# Nanobody design review: a Chryseobacterium signal transducing protein

The target was a signal transducing protein from Chryseobacterium.

Target sequence: MITYLAVLKKDINFKKLEALLKSKNIKLASHYKTIGVVKLESSIPVSESEFQEYFISVEEEKDNLTI

Starting nanobody (VHH), numbered sequentially along the chain: EVQLVESGGGVVQPGGSLRLSCAASGFTFRRYTMYWYRQAAGIERELIASINKHGETTYVDSVKGRFTISRDNSENTMYLQMNSLRAEDTGLYYCAKLNTNPPGQPEPPEEGLFVWGQGTLVTVSS

Computed backbone of the complex, before any changes:
């Protein structure tokens, strides 16, 4: 299970985003509305290109700092 | 530890230019999308520009054509070139990176989902 943070684009259709996530078996774990971030959980890697209409970026959440 | 340090802010007349820098350390800079946010008094921080690991950029409409975000991966530094500055551009400018290693205990406040610098103040006044 991989956890991701994604930064939302402005003025996106959130209901369509939810449907797309569900269709790909990606769990929407949290939606941080004030800063426009979502937390996602997926058993397979999430590609930024699949969500270009919705996300500015997608980053994997990690346990430690990377040099 | 992840550190972000902004610089280049100052006082400038309307129509003027400033170049902000964000020096990054403690992570593999070239692999992450970097962001500029700004905060005017009494307003929440707003995203104004981003640059991903491939150099692709986004801007909010209010800064398009006036601001240019860039990065130098060899210097671990991101820049914001601000031209044609207006009074409404006044505020505290923050560079940011998603906090991909948040603490596991109580859910952090929303601002804790990013690592922020301390900000650099830009004042546009005549």
């Amino acid at each position: 299970m991989i956890t991701y943070l994604a930064v939302l684009k402005k003025d996106i259709n959130f209901k369509k985003l939810e449907a797309l996530l569900k269709s790909k078996n990606i769990k929407l774990a949290s939606h941080y509305k004030t800063i426009g971030v979502v937390k996602l959980e997926s058993s397979i890697p999430v590609s930024e290109s699949e969500f270009q209409e919705y996300f500015i970026s997608v980053e994997e959440e990690k346990d430690n700092l990377t040099i | 530890e992840v550190q972000l340090v902004e610089s280049g802010g100052g006082v400038v007349q309307p129509g003027g230019s400033l170049r902000l820098s964000c020096a990054a350390s403690g992570f593999t800079f070239r692999r992450y999308t970097m962001y500029w946010y700004r905060q005017a008094a009494g307003i929440e921080r707003e995203l104004i520009a981003s640059i991903n690991k491939h150099g692709e950029t986004t801007y909010v409409d209010s800064v398009k054509g006036r601001f240019t975000i860039s990065r130098d991966n060899s210097e671990n530094t991101m820049y914001l070139q601000m031209n044609s500055l207006r009074a409404e551009d006044t505020g505290l400018y923050y560079c940011a990176k998603l906090n991909t290693n948040p603490p596991g205990q109580p859910e952090p406040p929303e601002e804790g989902l990013f690592v922020w610098g301390q900000g650099t103040l830009v004042t546009v006044s005549s």

All structures and binding effects described here were computed, and none was measured.

## 1. T58Y

Binder T58, in CDR2, only grazed target I56. Replacing it with tyrosine was predicted to be helpful, and this variant became the incumbent.

The ring lay against target K9 and I56, and Y58 hydrogen-bonded to the backbone of target K10. The longer side chain probably reached a surface that threonine could not.

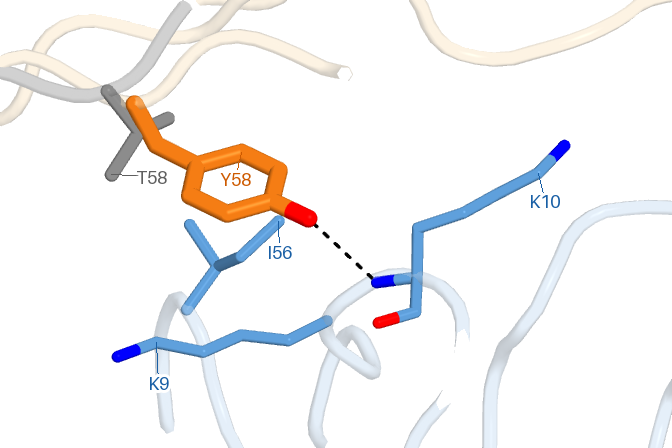
T58Y, with the old side chain in gray, the new one in orange, and target K9, K10 and I56 in blue. The close-ups each come from a single predicted structure, whose polar contacts are dashed; the text counts only contacts that most of the models share.

## 2. P103L

Binder P103, in CDR3, rested against target K62. Leucine left predicted affinity about the same, and the incumbent stayed.

L103 only brushed target D63, suggesting that a larger hydrophobic group had little to gain along this polar loop.

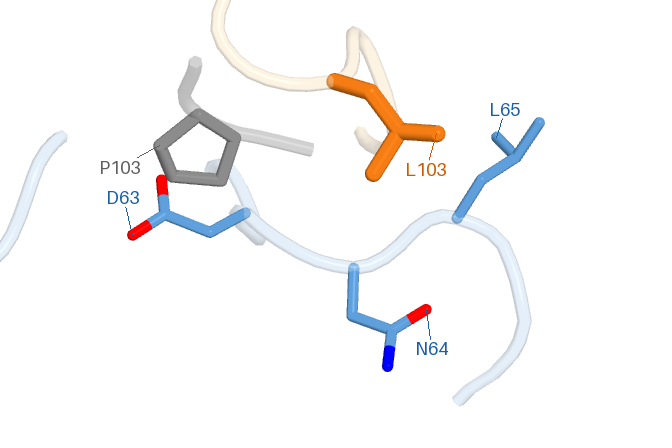
P103L near target D63, N64 and L65, with the old binder laid onto the new pose.

## 3. P102Y and E107Q

In the binder's CDR3, P102 touched target D63, while E107 hydrogen-bonded to target S30 and Y32 and leaned on the latter. Substituting tyrosine and glutamine, respectively, was predicted to be harmless, but brought no gain and was not kept.

Y102 found no stable contact, and Q107 only skimmed target Y32 and K39. The original contacts apparently contributed little in this incumbent.

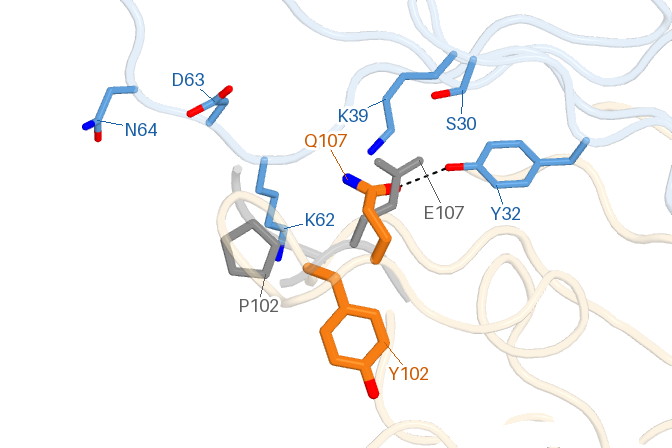
P102Y and E107Q with target S30, Y32, K39 and D63.

## 4. L98G

Binder L98, in CDR3, sat against target L5, V7 and E59. With glycine there, predicted binding was weaker, and leucine was retained.

The variant could not be placed reliably on the target, so its contacts were unknown. Removing the side chain plausibly left a gap over the target's strands and loosened the binder's loop.

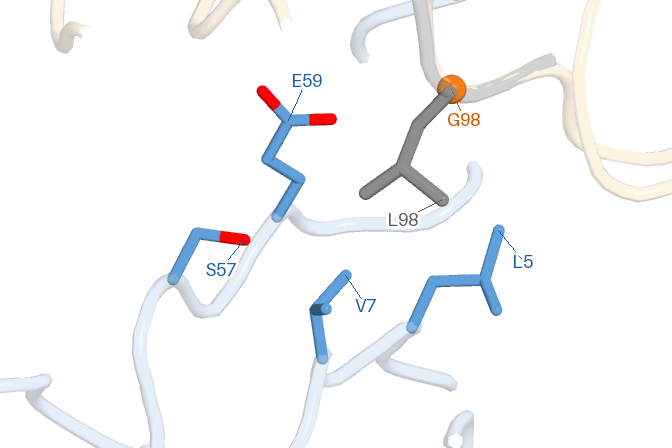
L98G with target L5, V7, S57 and E59.

## 5. L98R

The same binder leucine, covering target L5, V7 and E59, was changed to arginine. The variant came out level in the prediction and was not adopted.

R98 lost target V7 but kept L5, formed a salt bridge with E59 and hydrogen-bonded to the backbone of E60, E61 and D63. These polar bonds may have offset the lost hydrophobic contact, a trade unavailable to glycine.

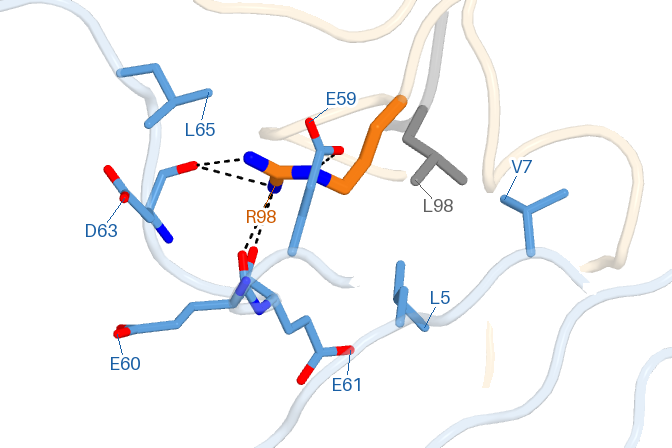
L98R with target L5, V7, E59, E60, E61 and D63.

## 6. Y58F

Binder Y58 contacted target K9 and I56 and bonded to the K10 backbone. Phenylalanine, which lacks only the hydroxyl, gave lower predicted affinity, so tyrosine stayed.

F58 touched only target I56. The hydroxyl's hydrogen bond therefore probably supplied part of tyrosine's advantage, perhaps also by holding the ring near target K9.

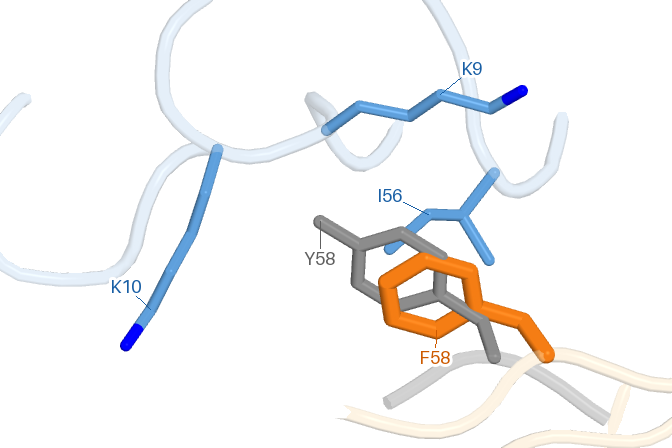
Y58F with target K9, K10 and I56.

## 7. P102F

Binder P102, lying against target D63, was replaced by phenylalanine. Predicted binding was essentially unchanged, and the incumbent stood.

F102 rested on target L5 and E61. Aromatic contact alone seemed to offer no net benefit at this partly acidic site.

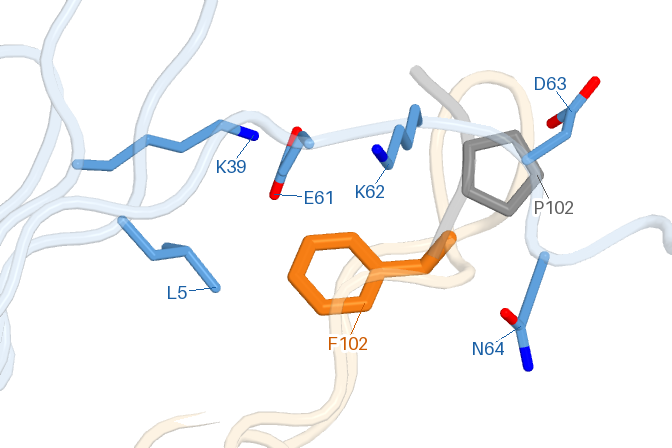
P102F with target L5, E61, D63 and nearby residues.

## 8. P102R

Arginine was then put in place of the same binder proline beside target D63. Predicted affinity was much higher, and P102R joined T58Y in the incumbent.

R102 lay along target E61, formed a salt bridge with it and hydrogen-bonded to target N64. Binder T100 also gained a contact with target L5 and a hydrogen bond to E59. Since phenylalanine had reached E61 without benefit, the complementary charge was the likely difference.

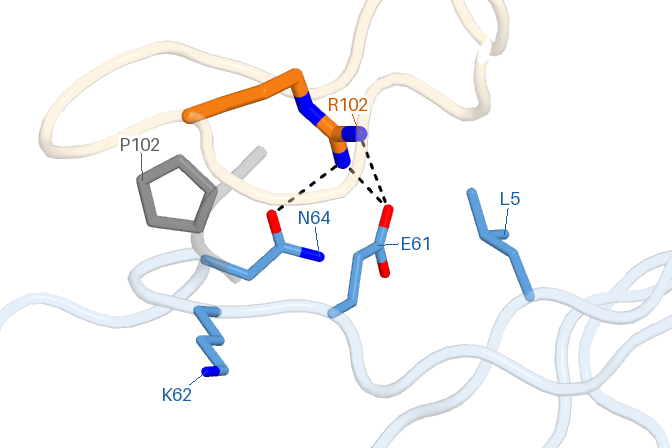
P102R with target L5, E61, K62 and N64, the old binder overlaid on the new pose.

## 9. Y58R and L98H

Binder Y58, which engaged target K9, K10 and I56, became arginine, and binder L98, on target L5, V7 and E59, became histidine. The pair came out far behind in the prediction and was dropped.

R58 formed a salt bridge with target E48 and touched I56, while H98 met target L5 and E61. The pose shifted, however, and target S57 lost its contact with binder T33 and its hydrogen bond with binder Y35. That disruption may have outweighed the new bridge, though neither substitution could be blamed separately.

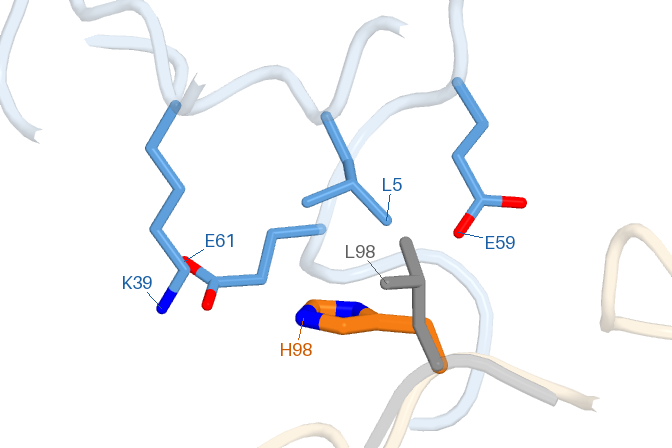
L98H with target L5, K39, E59 and E61, the old binder overlaid on the new pose.

## 10. E110Y

Binder E110, in CDR3, nestled against target Y32, T34 and I35, hydrogen-bonding to the T34 side chain and the backbone of T34 and I35. Tyrosine was predicted to be harmful and was not kept.

Y110 still touched target T34 and I35 but made none of those bonds. A carboxylate can accept hydrogen bonds from neighboring backbone amides, which probably suited this loop better than a ring did.

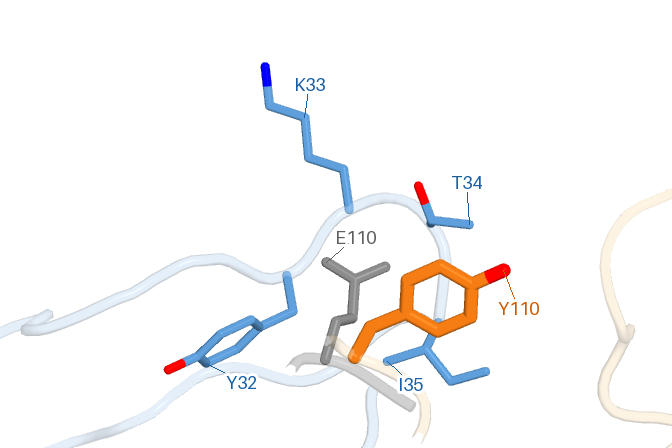
E110Y with target Y32, K33, T34 and I35.

## 11. R31S and P103R

Binder R31, in CDR1, had no lasting target contact, and binder P103 now lay against target D63. With serine at 31 and arginine at 103, predicted binding was weaker, and the incumbent remained.

S31 also made no steady contact. R103 gained a salt bridge with target D63 and a backbone hydrogen bond with K62, but binder T100 lost its hold on target L5 and its bond to E59, and binder E110 lost a bond to target T34. Either these losses or the removal of R31 could have been responsible.

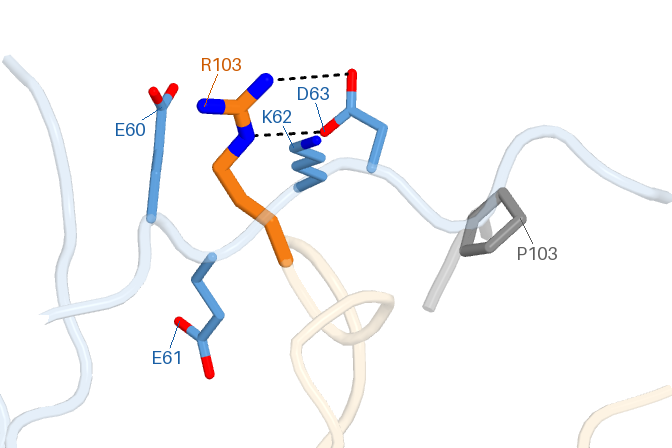
P103R with target E60, E61, K62 and D63, the old binder overlaid on the new pose.

## 12. R102Y and E107Y

Binder R102 paired with target E61 and bonded to N64, while binder E107 paired with target K39 and bonded to Y32. Changing both to tyrosine gave much lower predicted affinity, and neither change was kept.

Y102 hardly reached target E61, and Y107 merely rested on target K39. Losing both salt bridges was the likely cause, although their shares could not be separated.

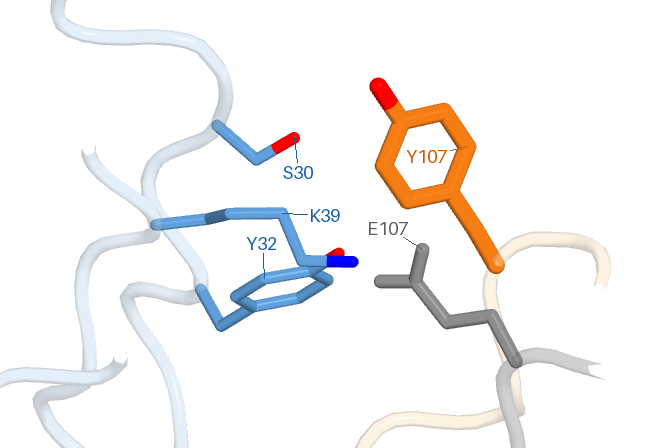
E107Y with target S30, Y32 and K39.

## 13. Y35W

Binder Y35, in CDR1, touched target V7 and hydrogen-bonded to S57. Tryptophan came out behind in the prediction and was set aside.

W35 spread over target V7, I56 and S57 without the hydrogen bond, and binder T100 lost its bond to target E59. The bulkier ring may have fitted less well against these strands despite its wider contact.

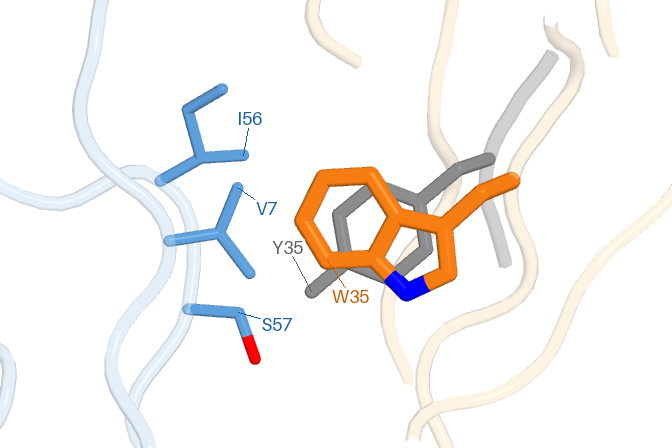
Y35W with target V7, I56 and S57.

## 14. T100R

Binder T100, in CDR3, fitted among target L5, E59, E60 and E61, with a hydrogen bond to E59 and a backbone-to-backbone bond with K62. Arginine was predicted to be very harmful, so threonine stayed.

R100 touched target E59 and D63 and bonded to the E60 backbone, but lost L5, E61 and the K62 pairing. The site was acidic, yet apparently too snug for a long side chain.

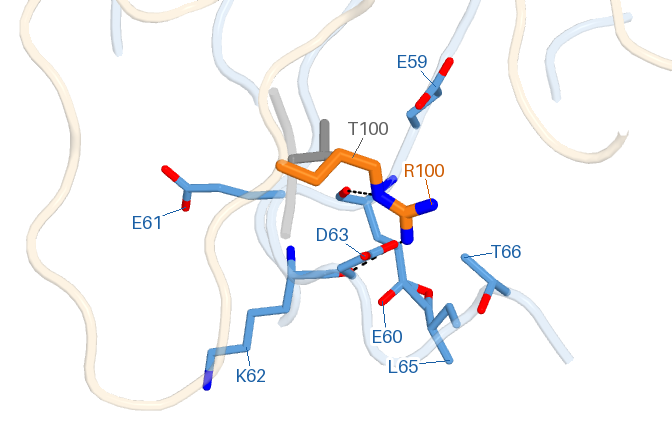
T100R with target E59, E60, E61, K62 and D63.

## 15. N52Y

Binder N52, in CDR2, made only glancing contact with target E48. Predicted affinity was lower with tyrosine, and the incumbent was unchanged.

Y52 lay against target E48 and hydrogen-bonded to it. These added contacts did not explain the result.

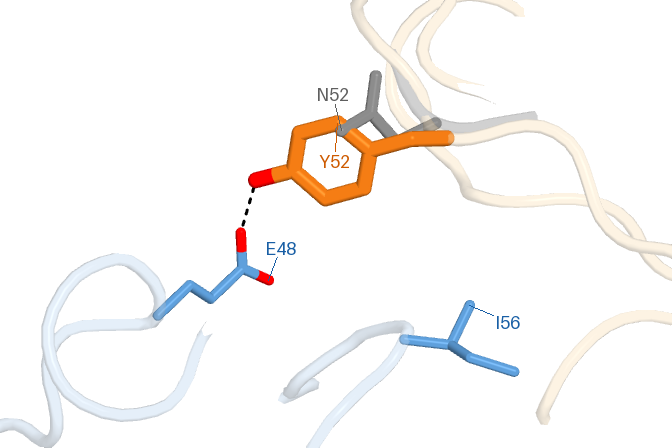
N52Y with target E48 and I56.

## 16. Y35H and F114I

Binder Y35, on target V7 and bonded to S57, became histidine. Binder F114, in CDR3 and covering target V7, I35 and V37, became isoleucine. Together they were predicted to be harmless but no better, and were not carried forward.

H35 kept target V7 without the S57 bond, and I114 kept target I35 and V37. That bond thus seemed dispensable here, which pointed toward bulk as tryptophan's problem in step 13.

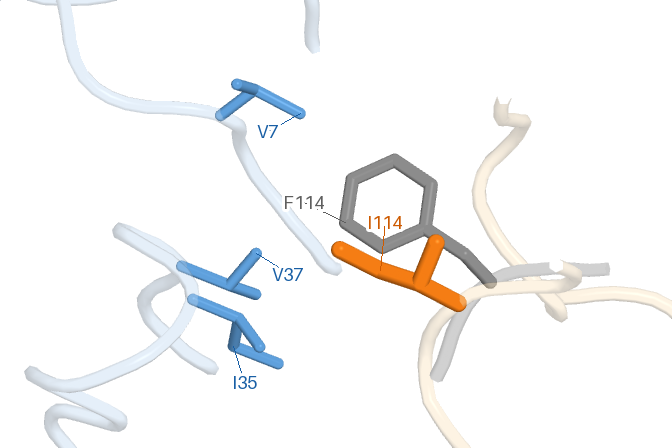
F114I with target V7, I35 and V37.

## 17. T100K

Lysine replaced binder T100, which lay against target L5 and E59 through E61 and paired with the K62 backbone. Predicted binding was far weaker, and the substitution was rejected.

K100 formed a salt bridge with target E59 but gave up the other partners. As with arginine, favorable charge apparently could not replace threonine's close fit.

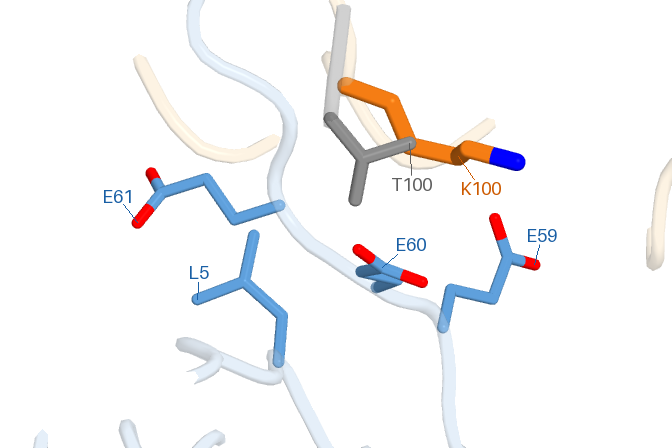
T100K with target L5, E59, E60 and E61.

## 18. R102N

Binder R102, bridged to target E61 and bonded to N64, was shortened to asparagine. This was predicted to be harmful, and arginine was retained.

N102 only grazed target K62, and binder T100 lost the contacts gained in step 8. This supported the inference that position 102 needed reach and positive charge more than polarity alone.

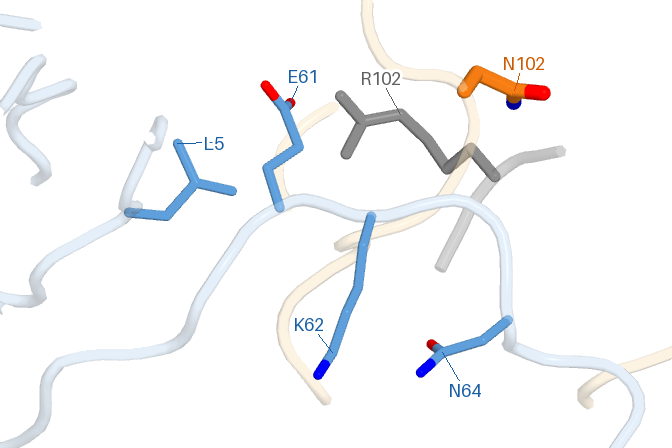
R102N with target L5, E61, K62 and N64.

## 19. S50K and Y58W

In the binder's CDR2, S50 scarcely reached target I56, while Y58 contacted target K9 and I56 and bonded to the K10 backbone. With lysine at 50 and tryptophan at 58, the variant came out ahead in the prediction and became the incumbent.

K50 formed a salt bridge with target E48, lay against I56 and hydrogen-bonded to its backbone. W58 touched only target I56, and binder T33 gained a backbone hydrogen bond to target E59. Lysine's new bonds may have compensated for the lost K10 bond, but neither substitution was tried alone.

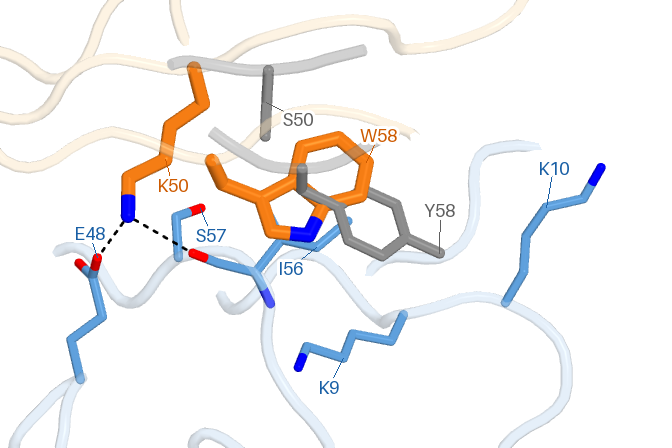
S50K and Y58W with target K9, K10, E48, I56 and S57.

## The best design and what the predictions favored

Best design overall: EVQLVESGGGVVQPGGSLRLSCAASGFTFRRYTMYWYRQAAGIERELIAKINKHGETWYVDSVKGRFTISRDNSENTMYLQMNSLRAEDTGLYYCAKLNTNRPGQPEPPEEGLFVWGQGTLVTVSS

It differed from the start by S50K, T58W and P102R. Its predicted binding was far stronger, and its interface was modelled with confidence.

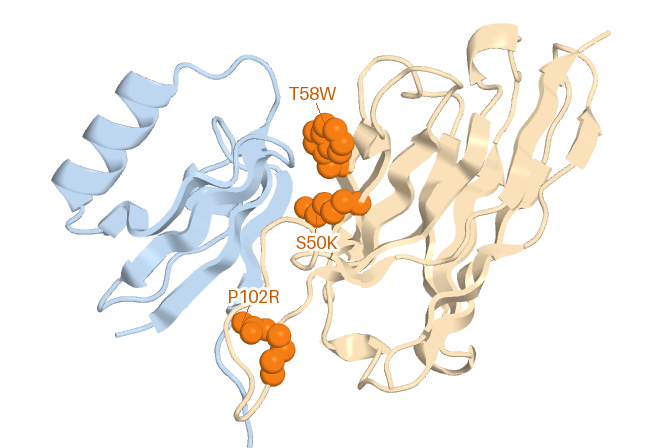
The final complex, with the target in pale blue, the binder in pale orange and the side chains changed from the start as orange spheres.

Along the target's acidic stretch from E59 to D63, the predictions favored a carefully placed positive charge. Arginine at binder position 102 reached target E61, while position 100 preferred compact threonine to either long basic residue. Position 98 needed a side chain spanning target L5 and E59, with leucine and arginine serving about equally.

Around target I56, the best combination was lysine at binder position 50, paired with target E48, and tryptophan at 58. With serine at 50, tyrosine at 58 outranked threonine and phenylalanine. Glutamate at binder position 110 suited the backbone of target T34 and I35. Binder Y35 and F114 covered target V7 and I35 and tolerated a joint change to smaller residues. Binder E107 paired with target K39, though its value was never isolated.

The predictions argued against glycine at binder position 98, arginine or lysine at 100, giving up the charge at 102, tryptophan at 35, and tyrosine at 52 or 110. They favored new salt bridges that left the existing close fit largely intact.